Side-chain changes in a nanobody against a START-like domain-containing protein

The surface covered by the nanobody consisted of a helix and a neighbouring patch of strands and loops on a START-like domain-containing protein from Flavobacteriales. The helix presented hydrophobic side chains among polar ones, and the patch was rich in aromatic and acidic residues. All structures and effects on binding described here were computed, and none was measured.

Target sequence: MHTDKIKYELEFVIHASPQLLYQYISSPSGLSGWYADNVNVQGDIYTFIWDEAEEKAKLLRKKMDELVKFRWLHVEDDSYFEMRIVVDEITKDVSLIITDFADDEIEMQESKMLWNNQIAELKHVLGSI

Starting nanobody sequence: EVQLVESGGGLVQAGGFLRLSCELRGSTFSTAIMAWFRQAPGKEREFVAGMTASGSSYEFVKGRFTISRDNAKSTVYLQMSSLKPEDTAIYFCARLRKGPPGSPRSAADYWGRGTQVTVSS

Computed backbone of the complex, before any changes:
């Protein structure tokens, strides 16, 4: 089913190798450092836990050192969220590209704020290694 | 029990200013993601401004409203300037849950009771 949601992208420069960044966006231990309080994986189902809540997502696609793509289990359309690593050919800067969907502009702005908050945590965790 | 207590609303003439305050009680403020919403009569609630725990701000009333926080007082503020009659609304403080962005749960998990702002022409 095609989605009527708003698709948006965010880009963040991350000071880490693509391989290290991939570990933090793909593995339960890496994601638990910044994206959620705890992450459990069984097969292709990721369970994200924070405070007293949990949400489950299906891993739709992964490519080593490049991307992970997910869909929340409650989603019935073709919307998703994706984290993709790109390296600038000239500067060699590593960027994390977030693709996500929102029901409307208000939800999109809230989600952008939450992404910014969690990316700040990711940068903090990566900077302390 | 988590509570959000707004204050600072009132009647003001167009072109005036107000500062709204919202104190978070019953939860750790320094890690909280705080936001302001408003709802005008007959309209849907809309997002006005937000601030992350690290102090990054998101402001949607361009050039007129500024969000800030004071962790020592467990308080978030909305500084409102150049007020217009269309800014008349009940202003609500909210705490946004810290968790995976874009998850199916509502971003705001606690709401204040609201404070009325009325801007006369």
């Amino acid at each position: 089913m095609h989605t009527d949601k708003i698709k948006y992208e965010l880009e963040f420069v991350i000071h880490a190798s693509p391989q290290l960044l991939y570990q933090y966006i793909s593995s339960p231990s890496g994601l638990s450092g910044w994206y959620a309080d705890n992450v459990n994986v069984q097969g292709d189902i990721y369970t994200f836990i924070w405070d007293e809540a949990e949400e489950k997502a299906k891993l739709l696609r992964k490519k080593m050192d490049e991307l992970v793509k997910f869909r929340w289990l409650h989603v019935e359309d073709d919307s998703y969220f994706e984290m993709r690593i790109v390296v600038d050919e000239i500067t060699k800067d590593v960027s994390l590209i977030i693709t996500d969907f929102a029901d409307d502009e208000i939800e999109m702005q809230e989600s952008k704020m939450l992404w910014n908050n969690q990316i700040a945590e990711l940068k903090h965790v990566l900077g302390s290694i | 029990e988590v509570q959000l207590v707004e204050s600072g609303g009132g009647l003001v003439q167009a072109g005036g200013f107000l500062r709204l305050s919202c104190e978070l009680r019953g939860s750790t403020f320094s890690t909280a993601i705080m936001a302001w919403f408003r709802q005008a009569p007959g309209k849907e609630r809309e997002f006005v401004a937000g601030m992350t725990a690290s102090g990054s701000s998101y402001e949607f009333v361009k050039g007129r409203f500024t969000i800030s926080r004071d962790n020592a007082k467990s308080t978030v503020y909305l500084q409102m300037s150049s007020l217009k009659p269309e800014d008349t609304a009940i202003y609500f403080c909210a705490r946004l849950r810290k968790g995976p962005p874009g998850s199916p749960r509502s971003a705001a998990d606690y709401w204040g009771r609201g404070t009325q702002v009325t801007v006369s022409s």

Residues were numbered sequentially along each chain, without an antibody numbering scheme. At the start, the binder's framework and its first two binding loops, CDR1 and CDR2, lay against the helix, while CDR3 reached across to the aromatic patch.

The first variant, Pro101Gly + Ser106Thr in CDR3, had a positive predicted effect. The proline had rested against target Tyr35, Leu114, Trp115 and Gln118, whereas the glycine only grazed target Trp72. Binder Pro100 left target Trp50 and Trp72 and took over the contacts with Leu114 and Trp115, and binder Arg95 gained a salt bridge to target Asp51. Binder position 106 made no lasting contact with either side chain. Glycine may have let the loop settle differently, but the two changes were not tested separately. Both were carried forward.

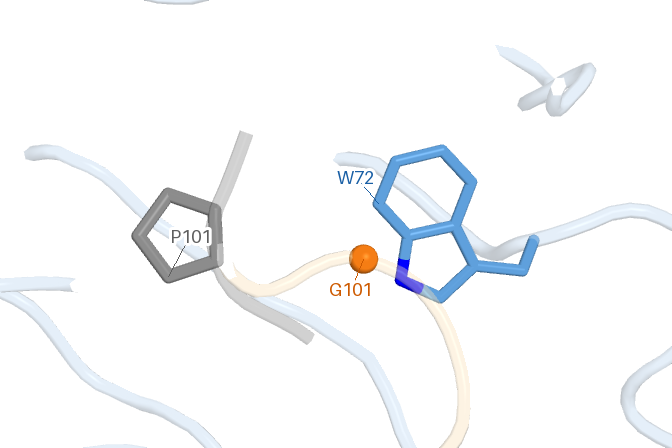
Pro101Gly near target Trp72, with the old binder laid onto the new pose, the old side chain in gray, the new residue in orange and the target in blue. In every panel, a dashed line is a polar contact in that particular model; the text counts only contacts that most of the models share.

With Tyr58Glu in CDR2, predicted affinity was lower, and tyrosine was retained. The tyrosine had lain against target Met113 and Asn116 and formed a hydrogen bond to the latter. Glutamate kept only the Met113 contact, suggesting that a smaller, charged side chain covered this part of the helix less well than a ring.

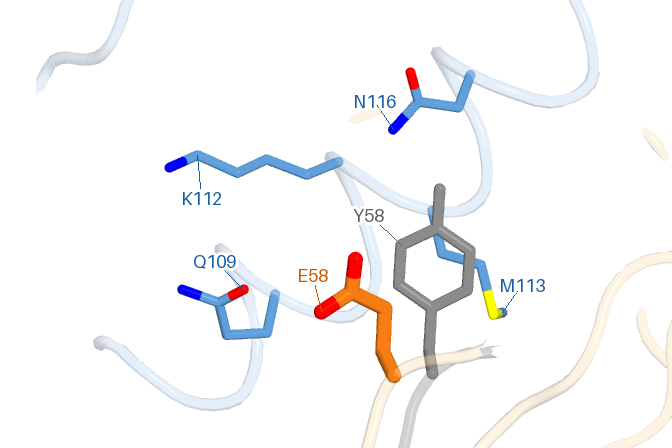
Tyr58Glu beside target Gln109, Lys112, Met113 and Asn116.

Arg95His in CDR3 made the modelled interaction stronger and was kept. The salt bridge to target Asp51 disappeared, and histidine made no persistent contact of its own. Elsewhere, binder Phe37 and Phe60 gained contacts with target Glu110 and Ile106, respectively, and binder Gly101 gained a backbone hydrogen bond to target Trp72. The benefit was therefore probably indirect.

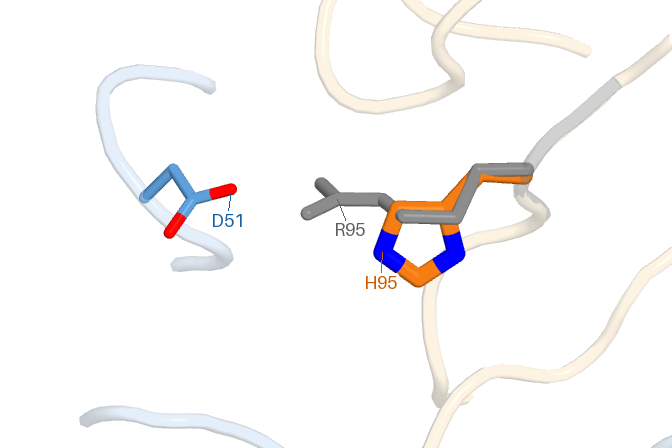
Arg95His shown with target Asp51.

The predicted effect of Thr52Ser + Ser103Leu, in CDR2 and CDR3, was strongly negative, and neither change was kept. Binder position 52 still touched target Asn117. The serine at 103 had only brushed the target, whereas leucine lay against target Trp50, Glu55 and Trp72. On the helix, however, binder Ile33 lost target Leu114, binder Phe47 lost target Ile106, and binder Tyr58 lost its hydrogen bond to target Asn116. The new packing may have come at the expense of the fit along the helix, although neither change could be blamed alone.

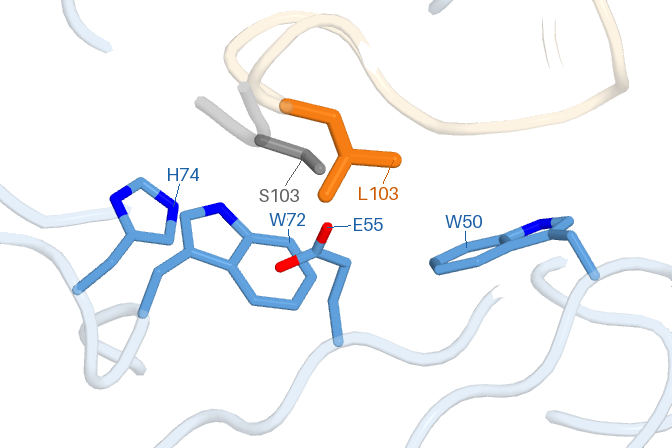
Ser103Leu among target Trp50, Glu55, Trp72 and His74.

Ile33Val in CDR1 gave higher predicted affinity and became part of the best design so far. Valine, one carbon smaller, preserved the contacts with target Met113 and Asn117 but no longer reached Leu114. Binder Pro104 also lost its contact with target Glu55. A compact branched side chain may have sat more comfortably against the helix, but the contacts alone did not explain the gain.

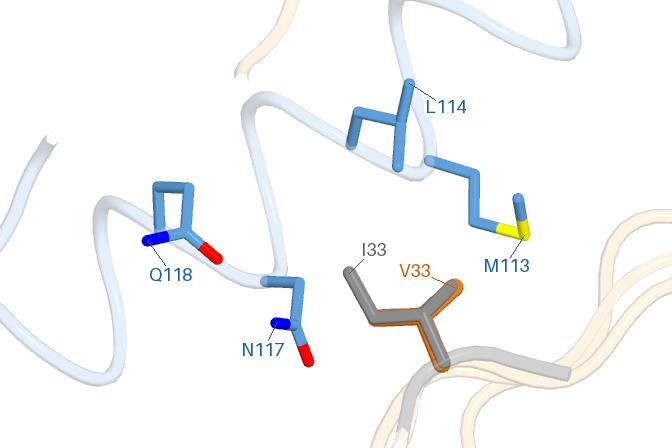
Ile33Val facing target Met113, Leu114, Asn117 and Gln118.

Met51Arg in CDR2 left predicted affinity essentially unchanged and was not adopted. Both side chains made only glancing contact with target Met113, so the added charge apparently had little to act on.

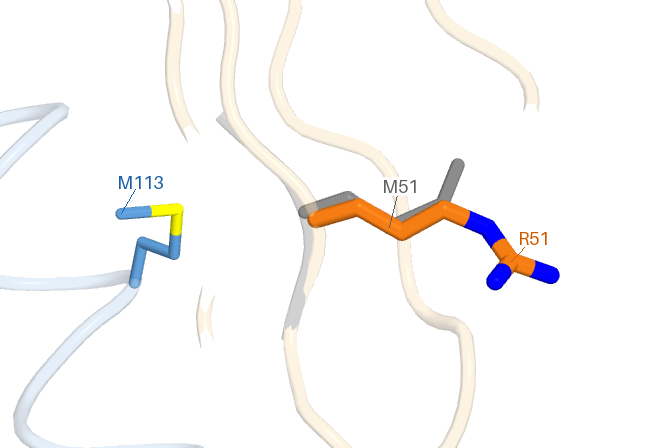
Met51Arg near target Met113.

The modelled interaction became weaker with Tyr58Pro, which was discarded. Proline still touched target Met113 and Asn116, but the hydrogen bond was gone and the binder shifted. In the framework, Phe37 exchanged target Glu110 for Ile106, and Phe47 exchanged target Ile106 and Glu110 for Gln109. Losing the aromatic ring and constraining the backbone may both have contributed.

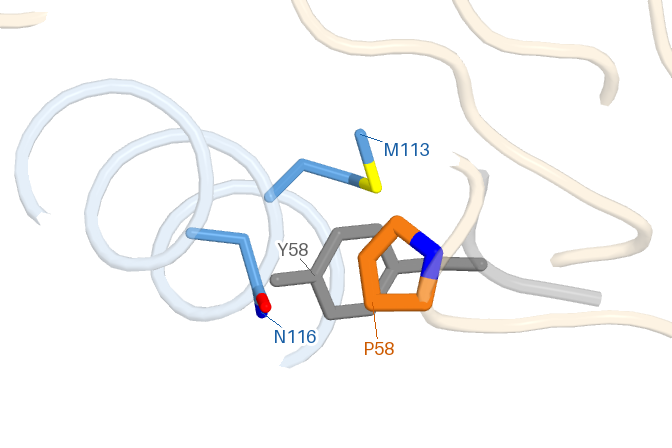
Tyr58Pro with target Met113 and Asn116, the old binder superimposed on the new pose.

Gly101Arg in CDR3 gave much lower predicted affinity, so glycine stayed. Where glycine had lightly touched target Trp72, Asp100 and Trp115, arginine pressed against target Trp50 and Glu55. The binder moved, breaking the salt bridges from its Arg97 to target Asp37 and Asp51 and from its Arg105 to target Glu110. The loop seemed unable to accommodate arginine without giving up these pairings.

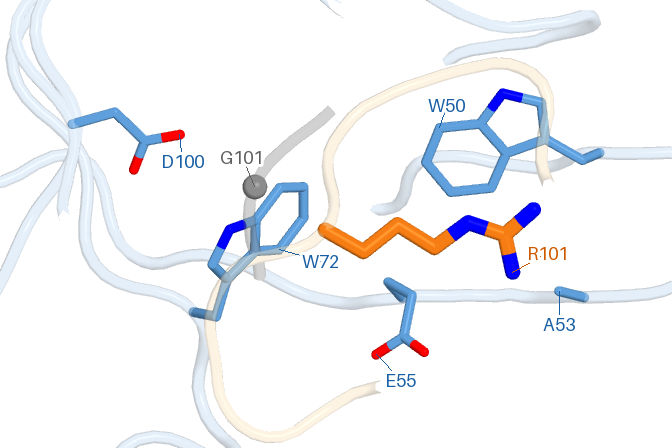
Gly101Arg with target Trp50, Ala53, Glu55, Trp72 and Asp100.

Val33Leu + Tyr58Glu made the modelled interaction much weaker, and the pair was dropped. Leucine touched target Met113 and Asn117 as valine had. Glutamate kept a hydrogen bond to target Asn116 but lost the tyrosine's packing. As the pose shifted, binder Phe47 and Leu96 parted from target Ile106 and Leu114, respectively, and binder Ala53 lost its backbone hydrogen bond to target Asn117. Tyr58Glu had been unfavourable alone in an earlier design, but the share due to leucine could not be isolated.

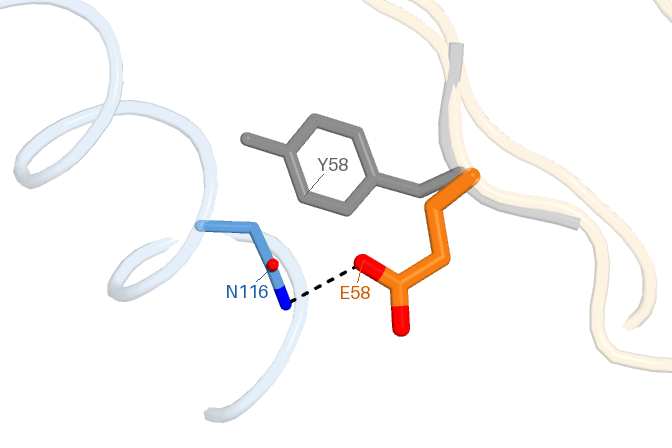
Tyr58Glu beside target Asn116, with the old binder laid onto the new pose.

For Arg105Gln in CDR3, the predicted effect was roughly neutral, and arginine remained. The salt bridge to target Glu110 gave way to a backbone hydrogen bond with target Glu55 and a contact with target His74. Meanwhile, binder Lys98 left target Trp50 and paired with Glu110, which may have compensated for the missing arginine.

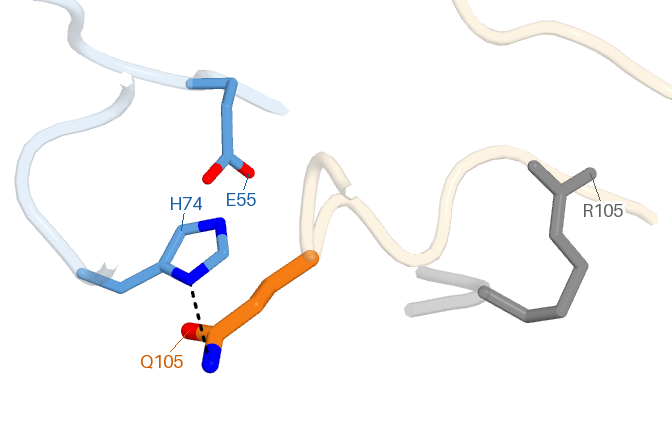
Arg105Gln with target Glu55 and His74, the old binder overlaid on the new pose.

Lys98Arg in CDR3 made little difference to predicted affinity and was not carried forward. Lysine had leaned on target Trp50, whereas arginine formed a salt bridge with target Glu110. One interaction appeared to replace another of similar value.

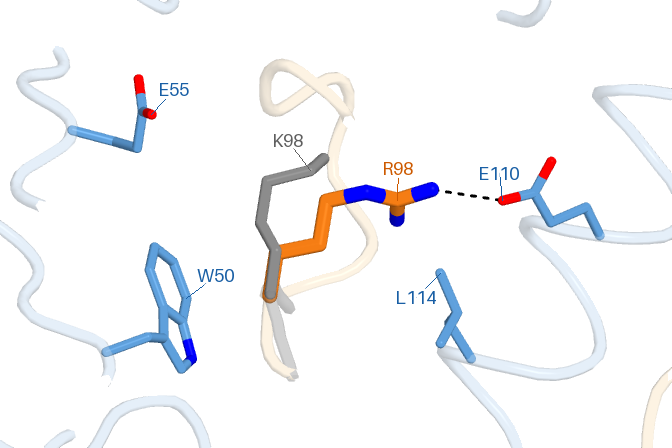
Lys98Arg among target Trp50, Glu55, Glu110 and Leu114.

Gly101Ala had a large negative predicted effect and was rejected. Alanine settled against target Leu114 and Trp115, and binder Pro100 gained contacts with target Trp50, Glu55 and Trp72, partly recalling the starting arrangement. The binder shifted, its Phe47 and Phe60 lost target Ile106, and its Arg97 lost the salt bridge to target Asp37. A single methyl group was apparently enough to reposition the loop and disturb distant contacts.

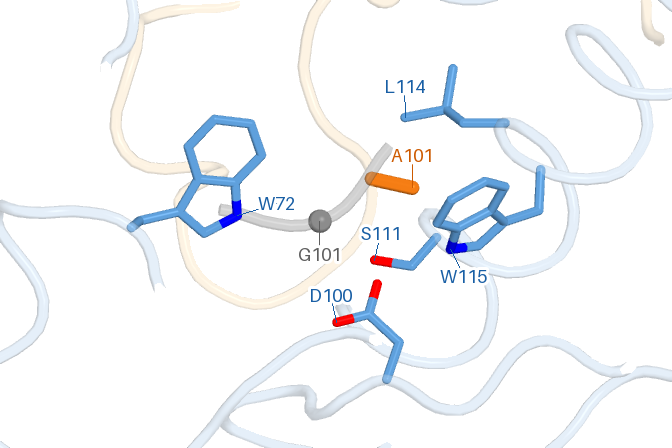
Gly101Ala with target Trp72, Asp100, Ser111, Leu114 and Trp115.

With Lys98Gln, the modelled interaction grew stronger, and this variant became the best design so far. Glutamine lay against target Trp50 just as lysine had, so the contacts did not account for the difference. Since arginine had brought no gain, one possibility was that a neutral amide suited this position better than a positive charge.

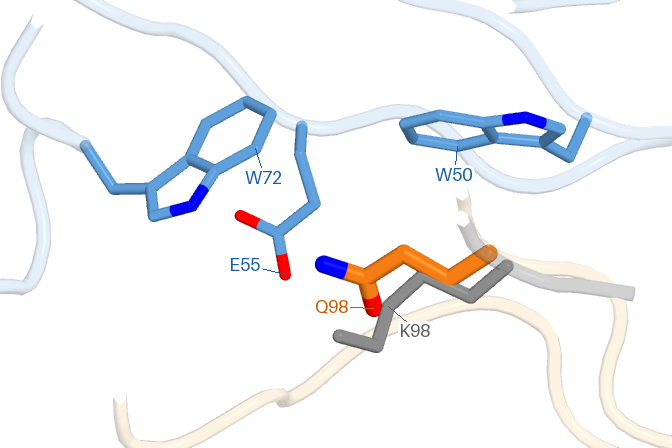
Lys98Gln beside target Trp50, Glu55 and Trp72.

Ala108Arg in CDR3 lowered predicted affinity, and alanine was retained. Alanine had sat against target Trp50, while arginine touched target Ala53 instead. The long, charged side chain probably could not reproduce the close fit of a methyl group against the indole ring.

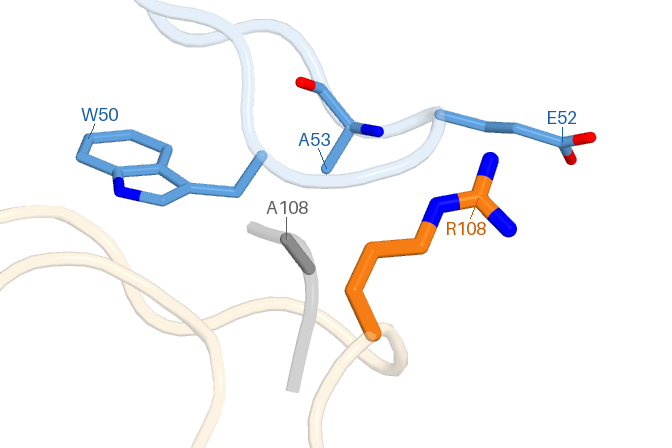
Ala108Arg near target Trp50, Glu52 and Ala53.

After Tyr58Phe, the modelled interaction was about as strong as before, and tyrosine stayed. Phenylalanine lost the hydrogen bond to target Asn116 but lay against target Lys112, Met113 and Asn116. Together with the glutamate and proline variants, this suggested that the aromatic ring mattered more than the hydroxyl group.

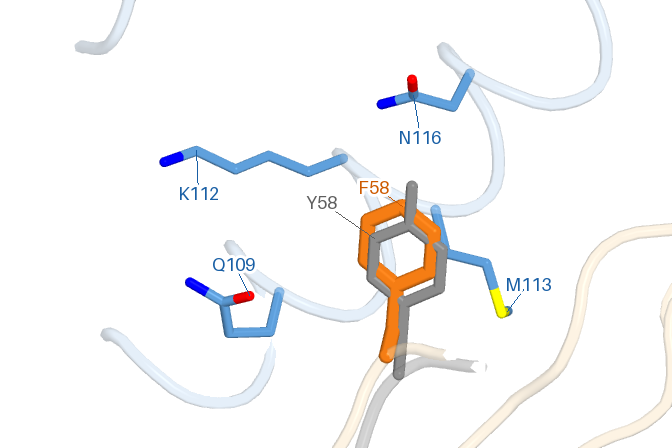
Tyr58Phe facing target Gln109, Lys112, Met113 and Asn116.

Gly101Phe had a negative predicted effect and was not kept. The ring rested on target Glu55 and Trp72, but the glycine's backbone hydrogen bond to Trp72 was lost. The penalty was smaller than for alanine or arginine, so bulk alone did not explain the pattern. The loop more likely depended on a backbone shape that glycine adopts most easily.

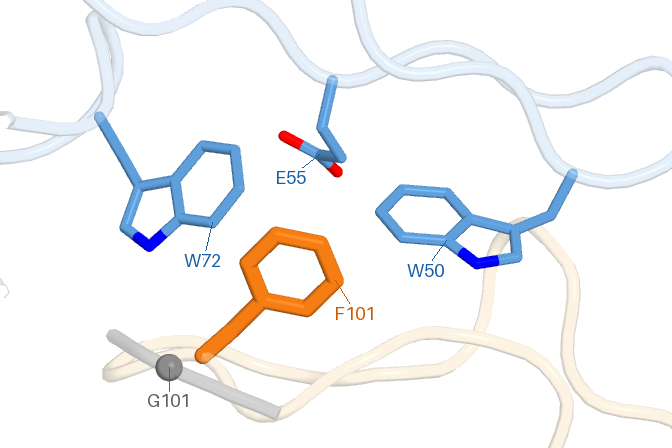
Gly101Phe with target Trp50, Glu55 and Trp72, the old binder superimposed on the new pose.

The best design overall carried Ile33Val + Arg95His + Lys98Gln + Pro101Gly + Ser106Thr. Its modelled interaction was much stronger than that of the starting nanobody, and its interface was predicted with confidence.

Final nanobody sequence: EVQLVESGGGLVQAGGFLRLSCELRGSTFSTAVMAWFRQAPGKEREFVAGMTASGSSYEFVKGRFTISRDNAKSTVYLQMSSLKPEDTAIYFCAHLRQGPGGSPRTAADYWGRGTQVTVSS

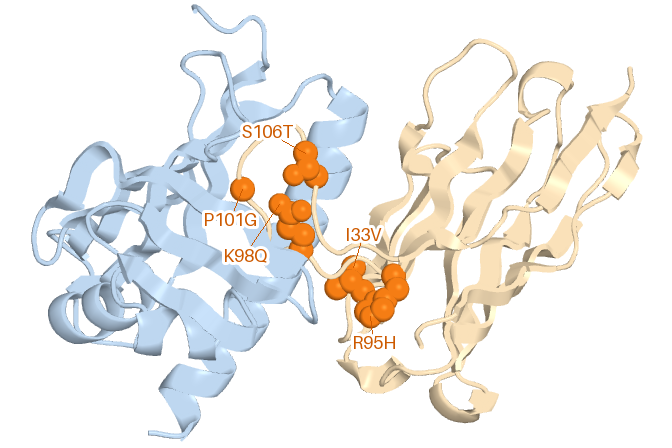
The whole final complex, with the target in pale blue, the binder in pale orange and the side chains that differ from the start as orange spheres.

Along the target helix, the predictions favoured aromatic and compact hydrophobic side chains. Binder Phe37, Phe47 and Phe60, which were never varied, together covered target Ile106, Glu110 and Met113. Valine was preferred to isoleucine at binder position 33, against target Met113 and Asn117. Binder position 58 did best with an aromatic ring, either tyrosine or phenylalanine, over target Met113 and Asn116.

In CDR3, the favoured arrangement placed binder Pro100 against target Tyr35, Leu114, Trp115 and Gln118, followed by glycine at 101. Binder Gln98 and Ala108 offered uncharged surfaces to target Trp50, and histidine was preferred to arginine at binder position 95. Binder Arg97 paired with target Asp37 and Asp51, and binder Thr106 formed hydrogen bonds to target Glu55 and His74. Binder Arg105 paired with target Glu110, although glutamine served about as well while binder Lys98 was present. The predictions argued against replacing Gly101, putting glutamate or proline at 58, or putting arginine at 108 in the binder, and more generally against new local contacts that came with a loss of established ones along the helix.